The target is a bacteriocin immunity protein.

Target sequence: MTKKEEAIKQVNDLLQQLYESLDNTKAKEAVQLTYNQINKPYKPSQKYKEIPEAIDLLKKDFSKLSLSKENRLTRSQEEIMYKLTKLTRQIFQKGFDGIMYANIWFS

Starting antibody Fv: VH: EVQLVQSGAEVKKPGSSVKVSCKASGYNFLVSAIHWVRQAPGQGLEWIGEIWPVKDETKYNQKFKDRATLTVDKSTSTAYMELSSLRSEDTAVYYCARTVNVLDIMAFAVWGQGTLVTVSS VL: DIQMTQSPSSVSASVGDRVTITCKASQSIGKDLAWYQQKPGKSPKLLIYKASILHSGVPSRFSDSGSGTDFTLTISSLQPEDFATYFCQQYKEYPFTFGGGTKVEIK

Predicted starting complex, target first:
Amino acid sequence: MTKKEEAIKQVNDLLQQLYESLDNTKAKEAVQLTYNQINKPYKPSQKYKEIPEAIDLLKKDFSKLSLSKENRLTRSQEEIMYKLTKLTRQIFQKGFDGIMYANIWFS
Amino acid sequence: EVQLVQSGAEVKKPGSSVKVSCKASGYNFLVSAIHWVRQAPGQGLEWIGEIWPVKDETKYNQKFKDRATLTVDKSTSTAYMELSSLRSEDTAVYYCARTVNVLDIMAFAVWGQGTLVTVSS
Amino acid sequence: DIQMTQSPSSVSASVGDRVTITCKASQSIGKDLAWYQQKPGKSPKLLIYKASILHSGVPSRFSDSGSGTDFTLTISSLQPEDFATYFCQQYKEYPFTFGGGTKVEIK
């Protein structure tokens, strides 16, 4: 399994854990949309590219639900979001170093 | 109760276009793609394409890319499939379908009732 | 495109018989396979997805096995309502493709 495939698997495992732990319908739908953005049946390189934007949108969706008092993440769910954020940071770092990228991320 | 209800049968001449509607109810229209599949008489199933309502993002089977157009109307939760430059071999039942409500699964759990499109001179 | 080859094209069977239908993918699709039942004049009905999971409301006499390229749908004891055409479908990559179908007929 390539490093990109491994990263995709790690993200997907965390999204699945988050999805199964949520009770709120709007929160579950936000996770579903995030998963769908990453996991259309494209090649791994395209899936990998989608991860940072998808997770950023998920964070915004959860923030909106928290501000509207419709959903509040539990401590364990916040830890999952932290791990997802950490992974997106690592993906950006590798993207800068590896691609040189130059191209799809900044255009 | 999730439902997809399609427009009625159409009879078309070669060279014309058809637009089939698919009205969704019972779920949040924005969270799932609508897929279009056709079945010629006595034949198997053929995937035409999909549309994701959130960003109007489409993907087409290359066979149909130049003739098929998928759209949605979010205000009415309705998807549309338009097929242009019709030929007799486009005679088929056209289905809309929605995926299983489970992460990582692109299997079609809910289907419209089908719309027969007959192309004849 | 991934081609899905289904066999047999038809089978004559009696109520109570064990029926086996095969589906072969032209390249590995992992477990990203679904099975559908279609009766004349009706829309397809999802039976199994992920090459293992029975959809809600599907009788336990339906099962499948396989991974990669070779998949089998089994009806352990055929019932009168099982006379229909069966299709496999891969959802591993675009475009999604279906097998040619297997018609199960009453003997």

Every effect described here rests on how a model rates a predicted interface, so structures and outcomes alike are computed rather than measured.

## Step 1: Heavy-chain Trp52

We begin with phenylalanine in place of heavy-chain Trp52, in CDR-H2, numbering sequentially along each chain. The mutation is predicted to impair binding relative to the starting design, which remains our reference, the best design so far.

Tryptophan lies against the target's Asn36 and Lys40. The smaller ring may cover them less well in this setting, but the variant cannot be placed reliably, so that is only an inference.

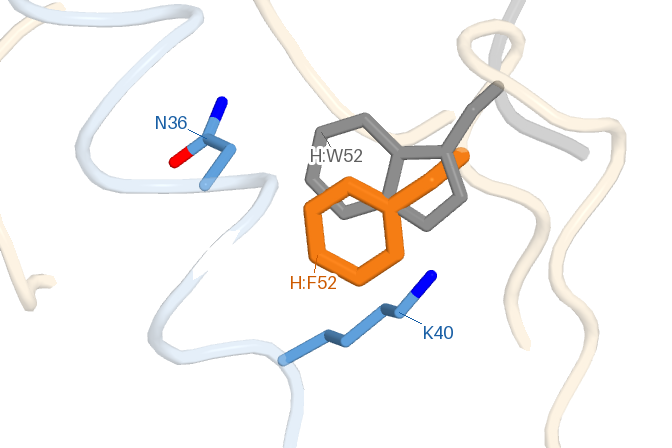
Phenylalanine in place of heavy-chain Trp52, with the old side chain gray, the new one orange, and target Asn36 and Lys40 blue. The close-ups each come from a single predicted structure, whose polar contacts are dashed; a bond that most other predictions lack is treated as absent in the text.

## Step 2: Heavy-chain Asn28

Now take lysine in place of heavy-chain Asn28, in CDR-H1. This is predicted to be severely damaging, and we keep the asparagine.

In the reference, Asn28 rests against the target's Glu29 and makes a hydrogen bond to it. You might expect a positive charge to suit that neighbor. Lysine's greater length may be a poor fit for the spacing, though its position is too uncertain to tell.

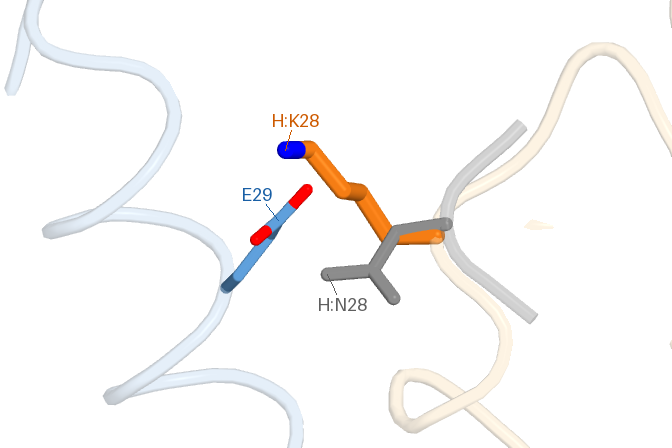
Lysine in place of heavy-chain Asn28, shown with target Glu29.

## Step 3: Light-chain Tyr94

Over in CDR-L3, glutamate in place of light-chain Tyr94 is predicted to impair binding greatly. The reference stands.

The tyrosine sits against the target's Pro41 and Tyr42, whose rings are natural partners for an aromatic side chain. No dependable arrangement emerges for the variant, but a flexible, charged group is plausibly a poor substitute for that flat surface.

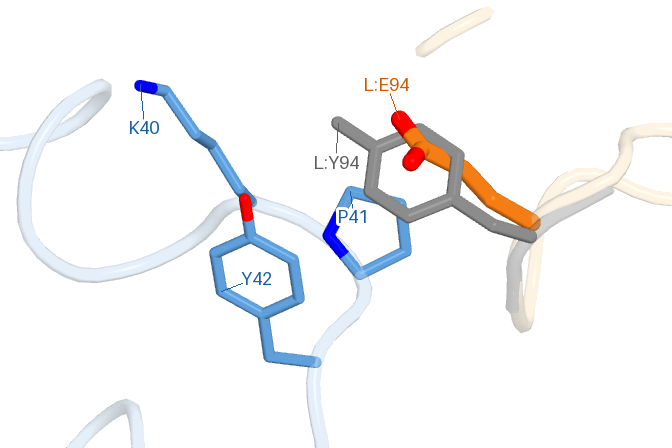
Glutamate in place of light-chain Tyr94, overlaid on the reference pose with target Lys40, Pro41 and Tyr42.

## Step 4: Heavy-chain Val31

With tyrosine in place of heavy-chain Val31, in CDR-H1, binding is predicted to be impaired, so valine stays.

Valine nestles against the target's Glu29 and Leu33, while its backbone forms a hydrogen bond to target Asn36. With the main chain this close, a bulky ring may not have room. The variant's geometry is unresolved, so crowding remains a guess.

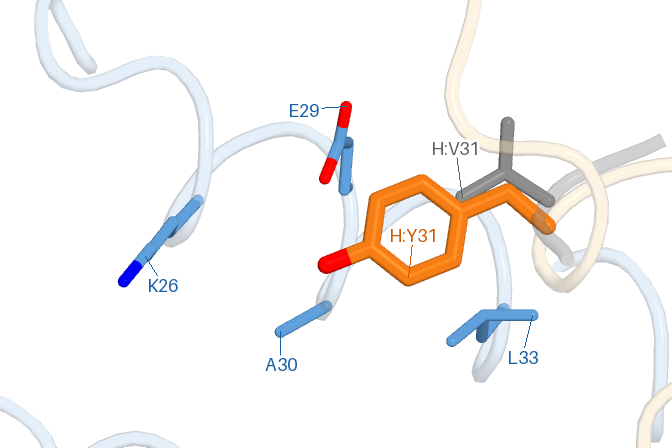
Tyrosine in place of heavy-chain Val31, superimposed on the reference pose with target Lys26, Glu29, Ala30 and Leu33.

## Step 5: Light-chain Tyr94

What about phenylalanine in place of light-chain Tyr94? It is predicted to be highly damaging, and the reference is unchanged.

Only the hydroxyl is removed, and the ring that meets the target's Pro41 and Tyr42 is still there, yet the model no longer settles on a pose. Aromatic character alone is apparently insufficient. The reference shows no hydrogen bond from that hydroxyl to the target, so the contacts leave this result unexplained.

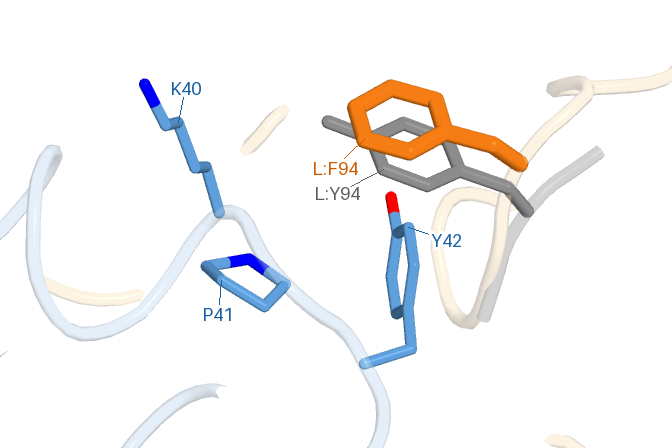
Phenylalanine in place of light-chain Tyr94, shown with target Lys40, Pro41 and Tyr42.

## Step 6: Light-chain Tyr94

Leucine in place of light-chain Tyr94 is predicted to be damaging, though less so than glutamate or phenylalanine. We retain tyrosine.

Leucine could offer a nonpolar surface to the target's Pro41 and Tyr42, but we have no trustworthy picture of it doing so. Since it fares better than phenylalanine, resemblance to tyrosine does not explain the order of these variants.

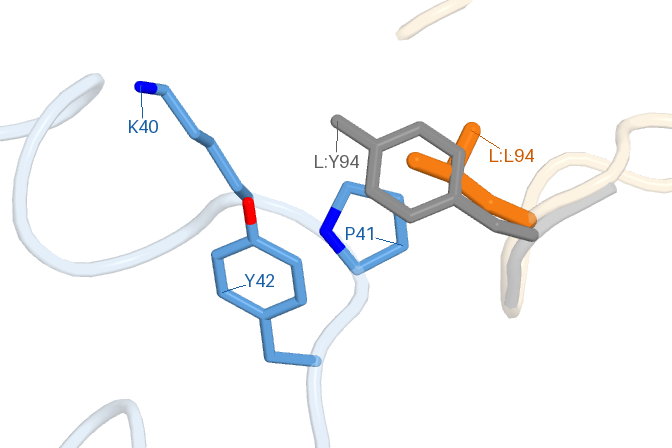
Leucine in place of light-chain Tyr94, overlaid on the reference pose with target Lys40, Pro41 and Tyr42.

## Step 7: Heavy-chain Lys55

Back in CDR-H2, we have isoleucine in place of heavy-chain Lys55. Binding is predicted to be sharply impaired, and the mutation is set aside.

Lysine forms a salt bridge with the target's Glu53. Isoleucine's placement is uncertain, but it has no charge with which to make that pairing, and this probably contributes to the drop.

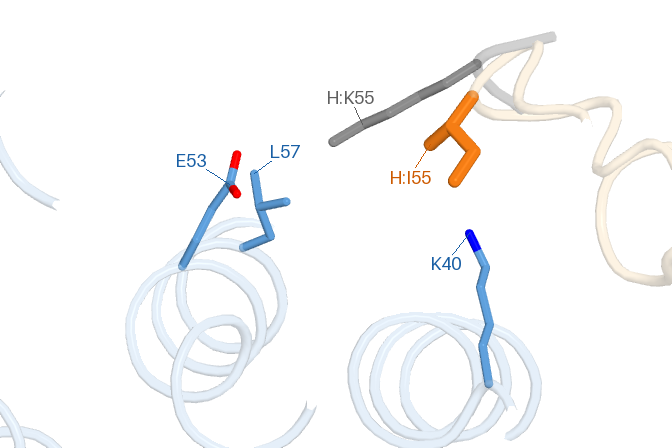
Isoleucine in place of heavy-chain Lys55, superimposed on the reference pose with target Lys40, Glu53 and Leu57.

## Step 8: Heavy-chain Asn28

Next comes glycine in place of heavy-chain Asn28, which is predicted to be very damaging. The reference holds.

Glycine removes the side chain that meets the target's Glu29 and gives the backbone more freedom. Either could matter, and without a reliable structure we cannot separate them.

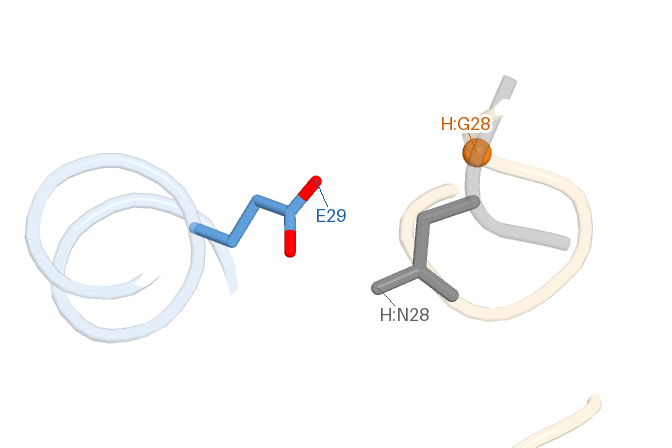
Glycine in place of heavy-chain Asn28, overlaid on the reference pose with target Glu29.

## Step 9: Heavy-chain Lys55

Valine in place of heavy-chain Lys55 is predicted to impair binding severely, so lysine remains.

Like isoleucine, valine is branched and nonpolar, cannot form the salt bridge to the target's Glu53, and leaves the complex poorly defined. Together, the two mutations suggest that this position needs lysine's charge, its reach, or both.

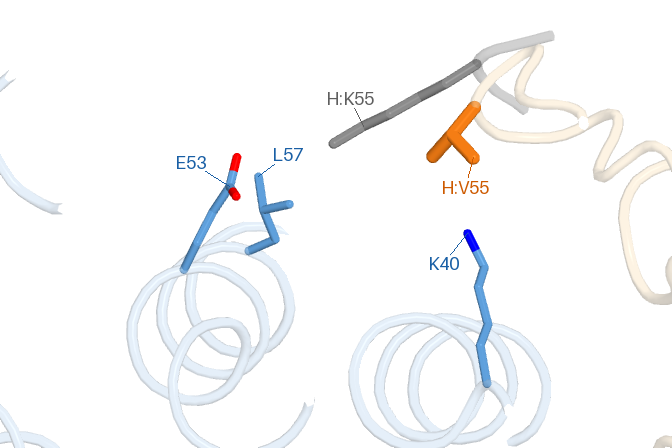
Valine in place of heavy-chain Lys55, superimposed on the reference pose with target Lys40, Glu53 and Leu57.

## Step 10: Heavy-chain Asn28

Consider arginine in place of heavy-chain Asn28. This mutation is predicted to be strongly damaging, and the starting design is still the reference.

Arginine could in principle pair with the target's Glu29, but no convincing pose appears. Two long, positive side chains and glycine have all fared badly here, which suggests that asparagine's compact shape and hydrogen bond matter more than an opposite charge.

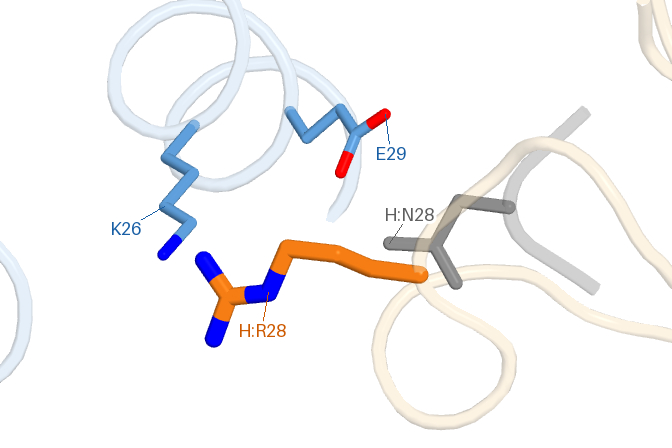
Arginine in place of heavy-chain Asn28, shown with target Lys26 and Glu29.

## Step 11: Heavy-chain Val54 and Val102

This step combines tyrosine in place of heavy-chain Val54, in CDR-H2, with lysine in place of heavy-chain Val102, in CDR-H3. The pair is predicted to improve binding, and both mutations enter the reference.

Tyrosine leans on the target's Leu33, as valine did, and may cover it more fully. At heavy-chain position 102, old and new side chains alike only graze the target's Gln32. The partners are unchanged, so the contacts explain little, and we cannot credit either mutation alone.

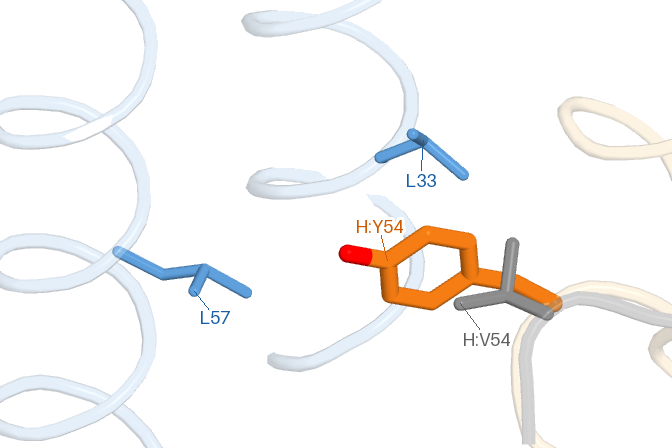
Tyrosine in place of heavy-chain Val54, shown with target Leu33 and Leu57.

## Step 12: Heavy-chain Trp52

On this reference, we return to phenylalanine in place of heavy-chain Trp52. Here it is predicted to be advantageous, and we carry it forward.

Phenylalanine keeps tryptophan's contacts with the target's Asn36 and Lys40 and adds Leu33 and Gln37. Target Lys40 switches its salt bridge from heavy-chain Glu57 to heavy-chain Glu50. Heavy-chain Val31 now touches target Gln32, and heavy-chain Lys55 touches target Gln37, while heavy-chain Asn28 loses its hydrogen bond and packing with target Glu29.

Remember that this same mutation is predicted to be damaging in step 1. The two backgrounds differ only in heavy-chain Tyr54 and Lys102, so one or both may let the interface settle around the smaller ring. A mutation's effect depends on the sequence around it.

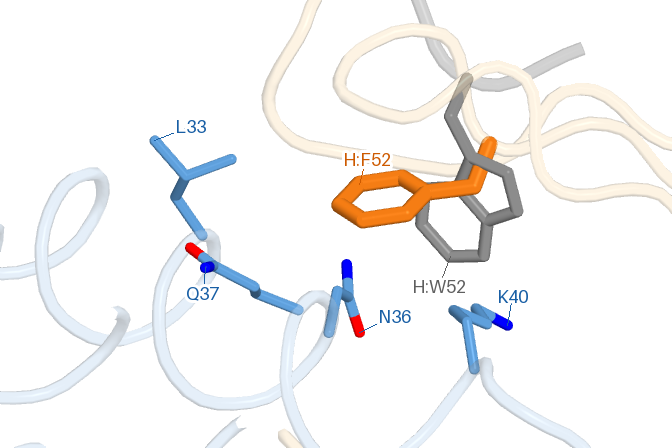
Phenylalanine in place of heavy-chain Trp52, shown with target Leu33, Asn36, Gln37 and Lys40.

## Step 13: Heavy-chain Asn101

In CDR-H3, glutamate in place of heavy-chain Asn101 is predicted to improve binding. This variant becomes the reference.

Both residues use their backbone to make a hydrogen bond to the target's Tyr19, so look elsewhere for the change. Heavy-chain Lys102 gains a salt bridge with target Glu20, and heavy-chain Asn28 gains a backbone hydrogen bond to target Glu29. The benefit may therefore be indirect, through a shift in how the loops sit.

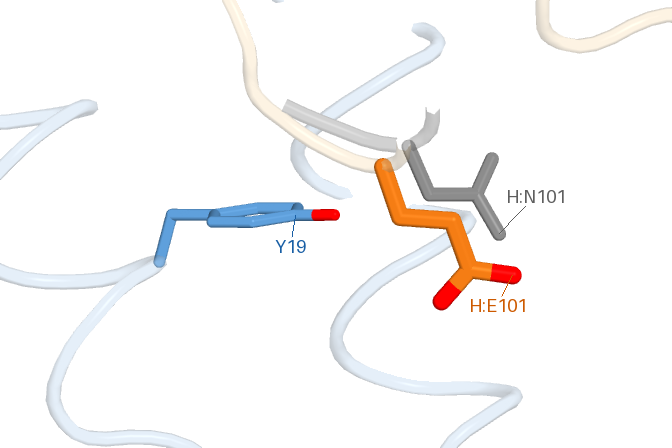
Glutamate in place of heavy-chain Asn101, shown with target Tyr19.

## Step 14: Heavy-chain Phe52

With serine in place of heavy-chain Phe52, binding is predicted to be greatly impaired. We keep phenylalanine.

The ring touches the target's Leu33, Asn36, Gln37 and Lys40, whereas serine makes no consistent contact. Heavy-chain Lys55 also loses its contact with target Gln37 and a salt bridge to the target's Glu50. Heavy-chain Asn28 trades its backbone hydrogen bond for its original contacts with target Glu29, which evidently does not compensate. A small polar side chain probably leaves a gap here.

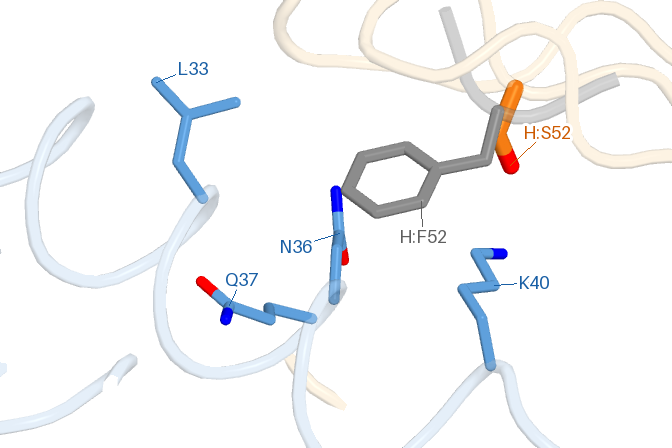
Serine in place of heavy-chain Phe52, shown with target Leu33, Asn36, Gln37 and Lys40.

## Step 15: Heavy-chain Glu57

Now take isoleucine in place of heavy-chain Glu57, in CDR-H2. The mutation is predicted to be advantageous, and it joins the reference.

Having lost its salt bridge in step 12, the glutamate only rests against the target's Pro41. Isoleucine touches both Pro41 and target Lys40. A nonpolar side chain plausibly suits the proline ring and lysine's hydrocarbon stem, while heavy-chain Glu50 pairs with the lysine's charge.

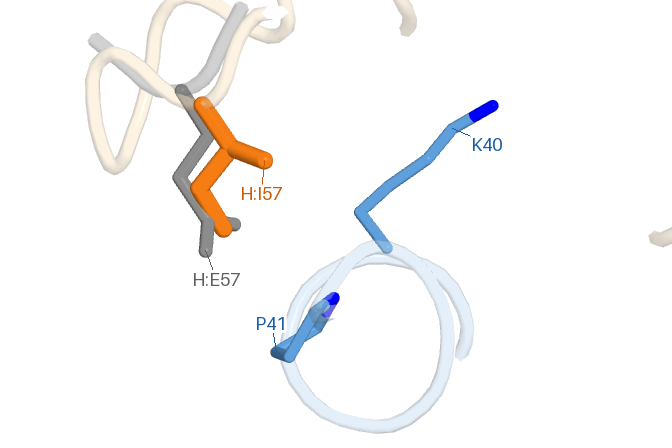
Isoleucine in place of heavy-chain Glu57, shown with target Lys40 and Pro41.

## The design and its target

This reference is the best design overall, with predicted binding greatly improved over the start. It carries heavy-chain Phe52, Tyr54, Ile57, Glu101 and Lys102, with no light-chain mutations.

Final sequence: VH: EVQLVQSGAEVKKPGSSVKVSCKASGYNFLVSAIHWVRQAPGQGLEWIGEIFPYKDITKYNQKFKDRATLTVDKSTSTAYMELSSLRSEDTAVYYCARTVEKLDIMAFAVWGQGTLVTVSS VL: DIQMTQSPSSVSASVGDRVTITCKASQSIGKDLAWYQQKPGKSPKLLIYKASILHSGVPSRFSDSGSGTDFTLTISSLQPEDFATYFCQQYKEYPFTFGGGTKVEIK

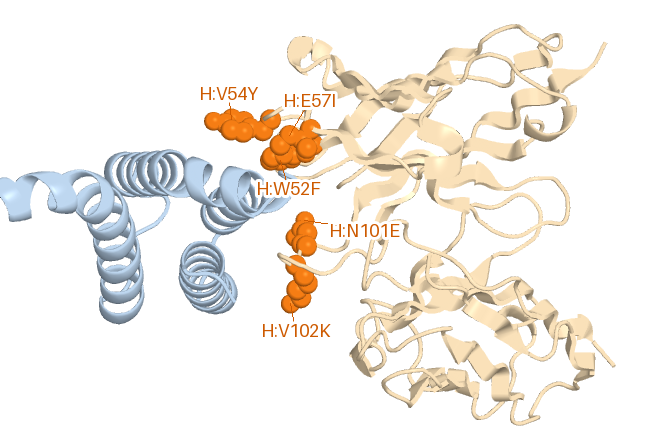
The whole final complex, with the target pale blue, the binder pale orange, and side chains that differ from the start as orange spheres.

So what does this target want? In heavy-chain CDR-H2, the predictions favor aromatic rings at 52 and 54 against the target helix bearing Leu33 and Gln37. Phenylalanine is preferred to tryptophan at 52 once heavy-chain Tyr54 and Lys102 are present. They also favor a long, positive heavy-chain Lys55 facing target Glu50 and Glu53, and a nonpolar heavy-chain Ile57 beside target Lys40 and Pro41.

In heavy-chain CDR-H1, they favor compact residues, polar Asn28 and nonpolar Val31, near target Glu29. In heavy-chain CDR-H3, they favor Glu101 alongside Lys102, which reaches target Glu20. Other contacts are untested by mutation: heavy-chain Leu103 fits among target Leu15, Gln16, Tyr19, Val31, Gln32 and Tyr35, heavy-chain Asp104 meets target Tyr35, and heavy-chain Glu50 and Lys59 engage target Lys40.

The predictions argue against glycine or long positive residues at heavy-chain position 28 and, along the same chain, a bulky ring at 31, serine at 52, and branched nonpolar residues at 55. They also favor leaving light-chain Tyr94 alone, although that evidence comes from the starting design, and the final modelled interface is carried by heavy-chain residues.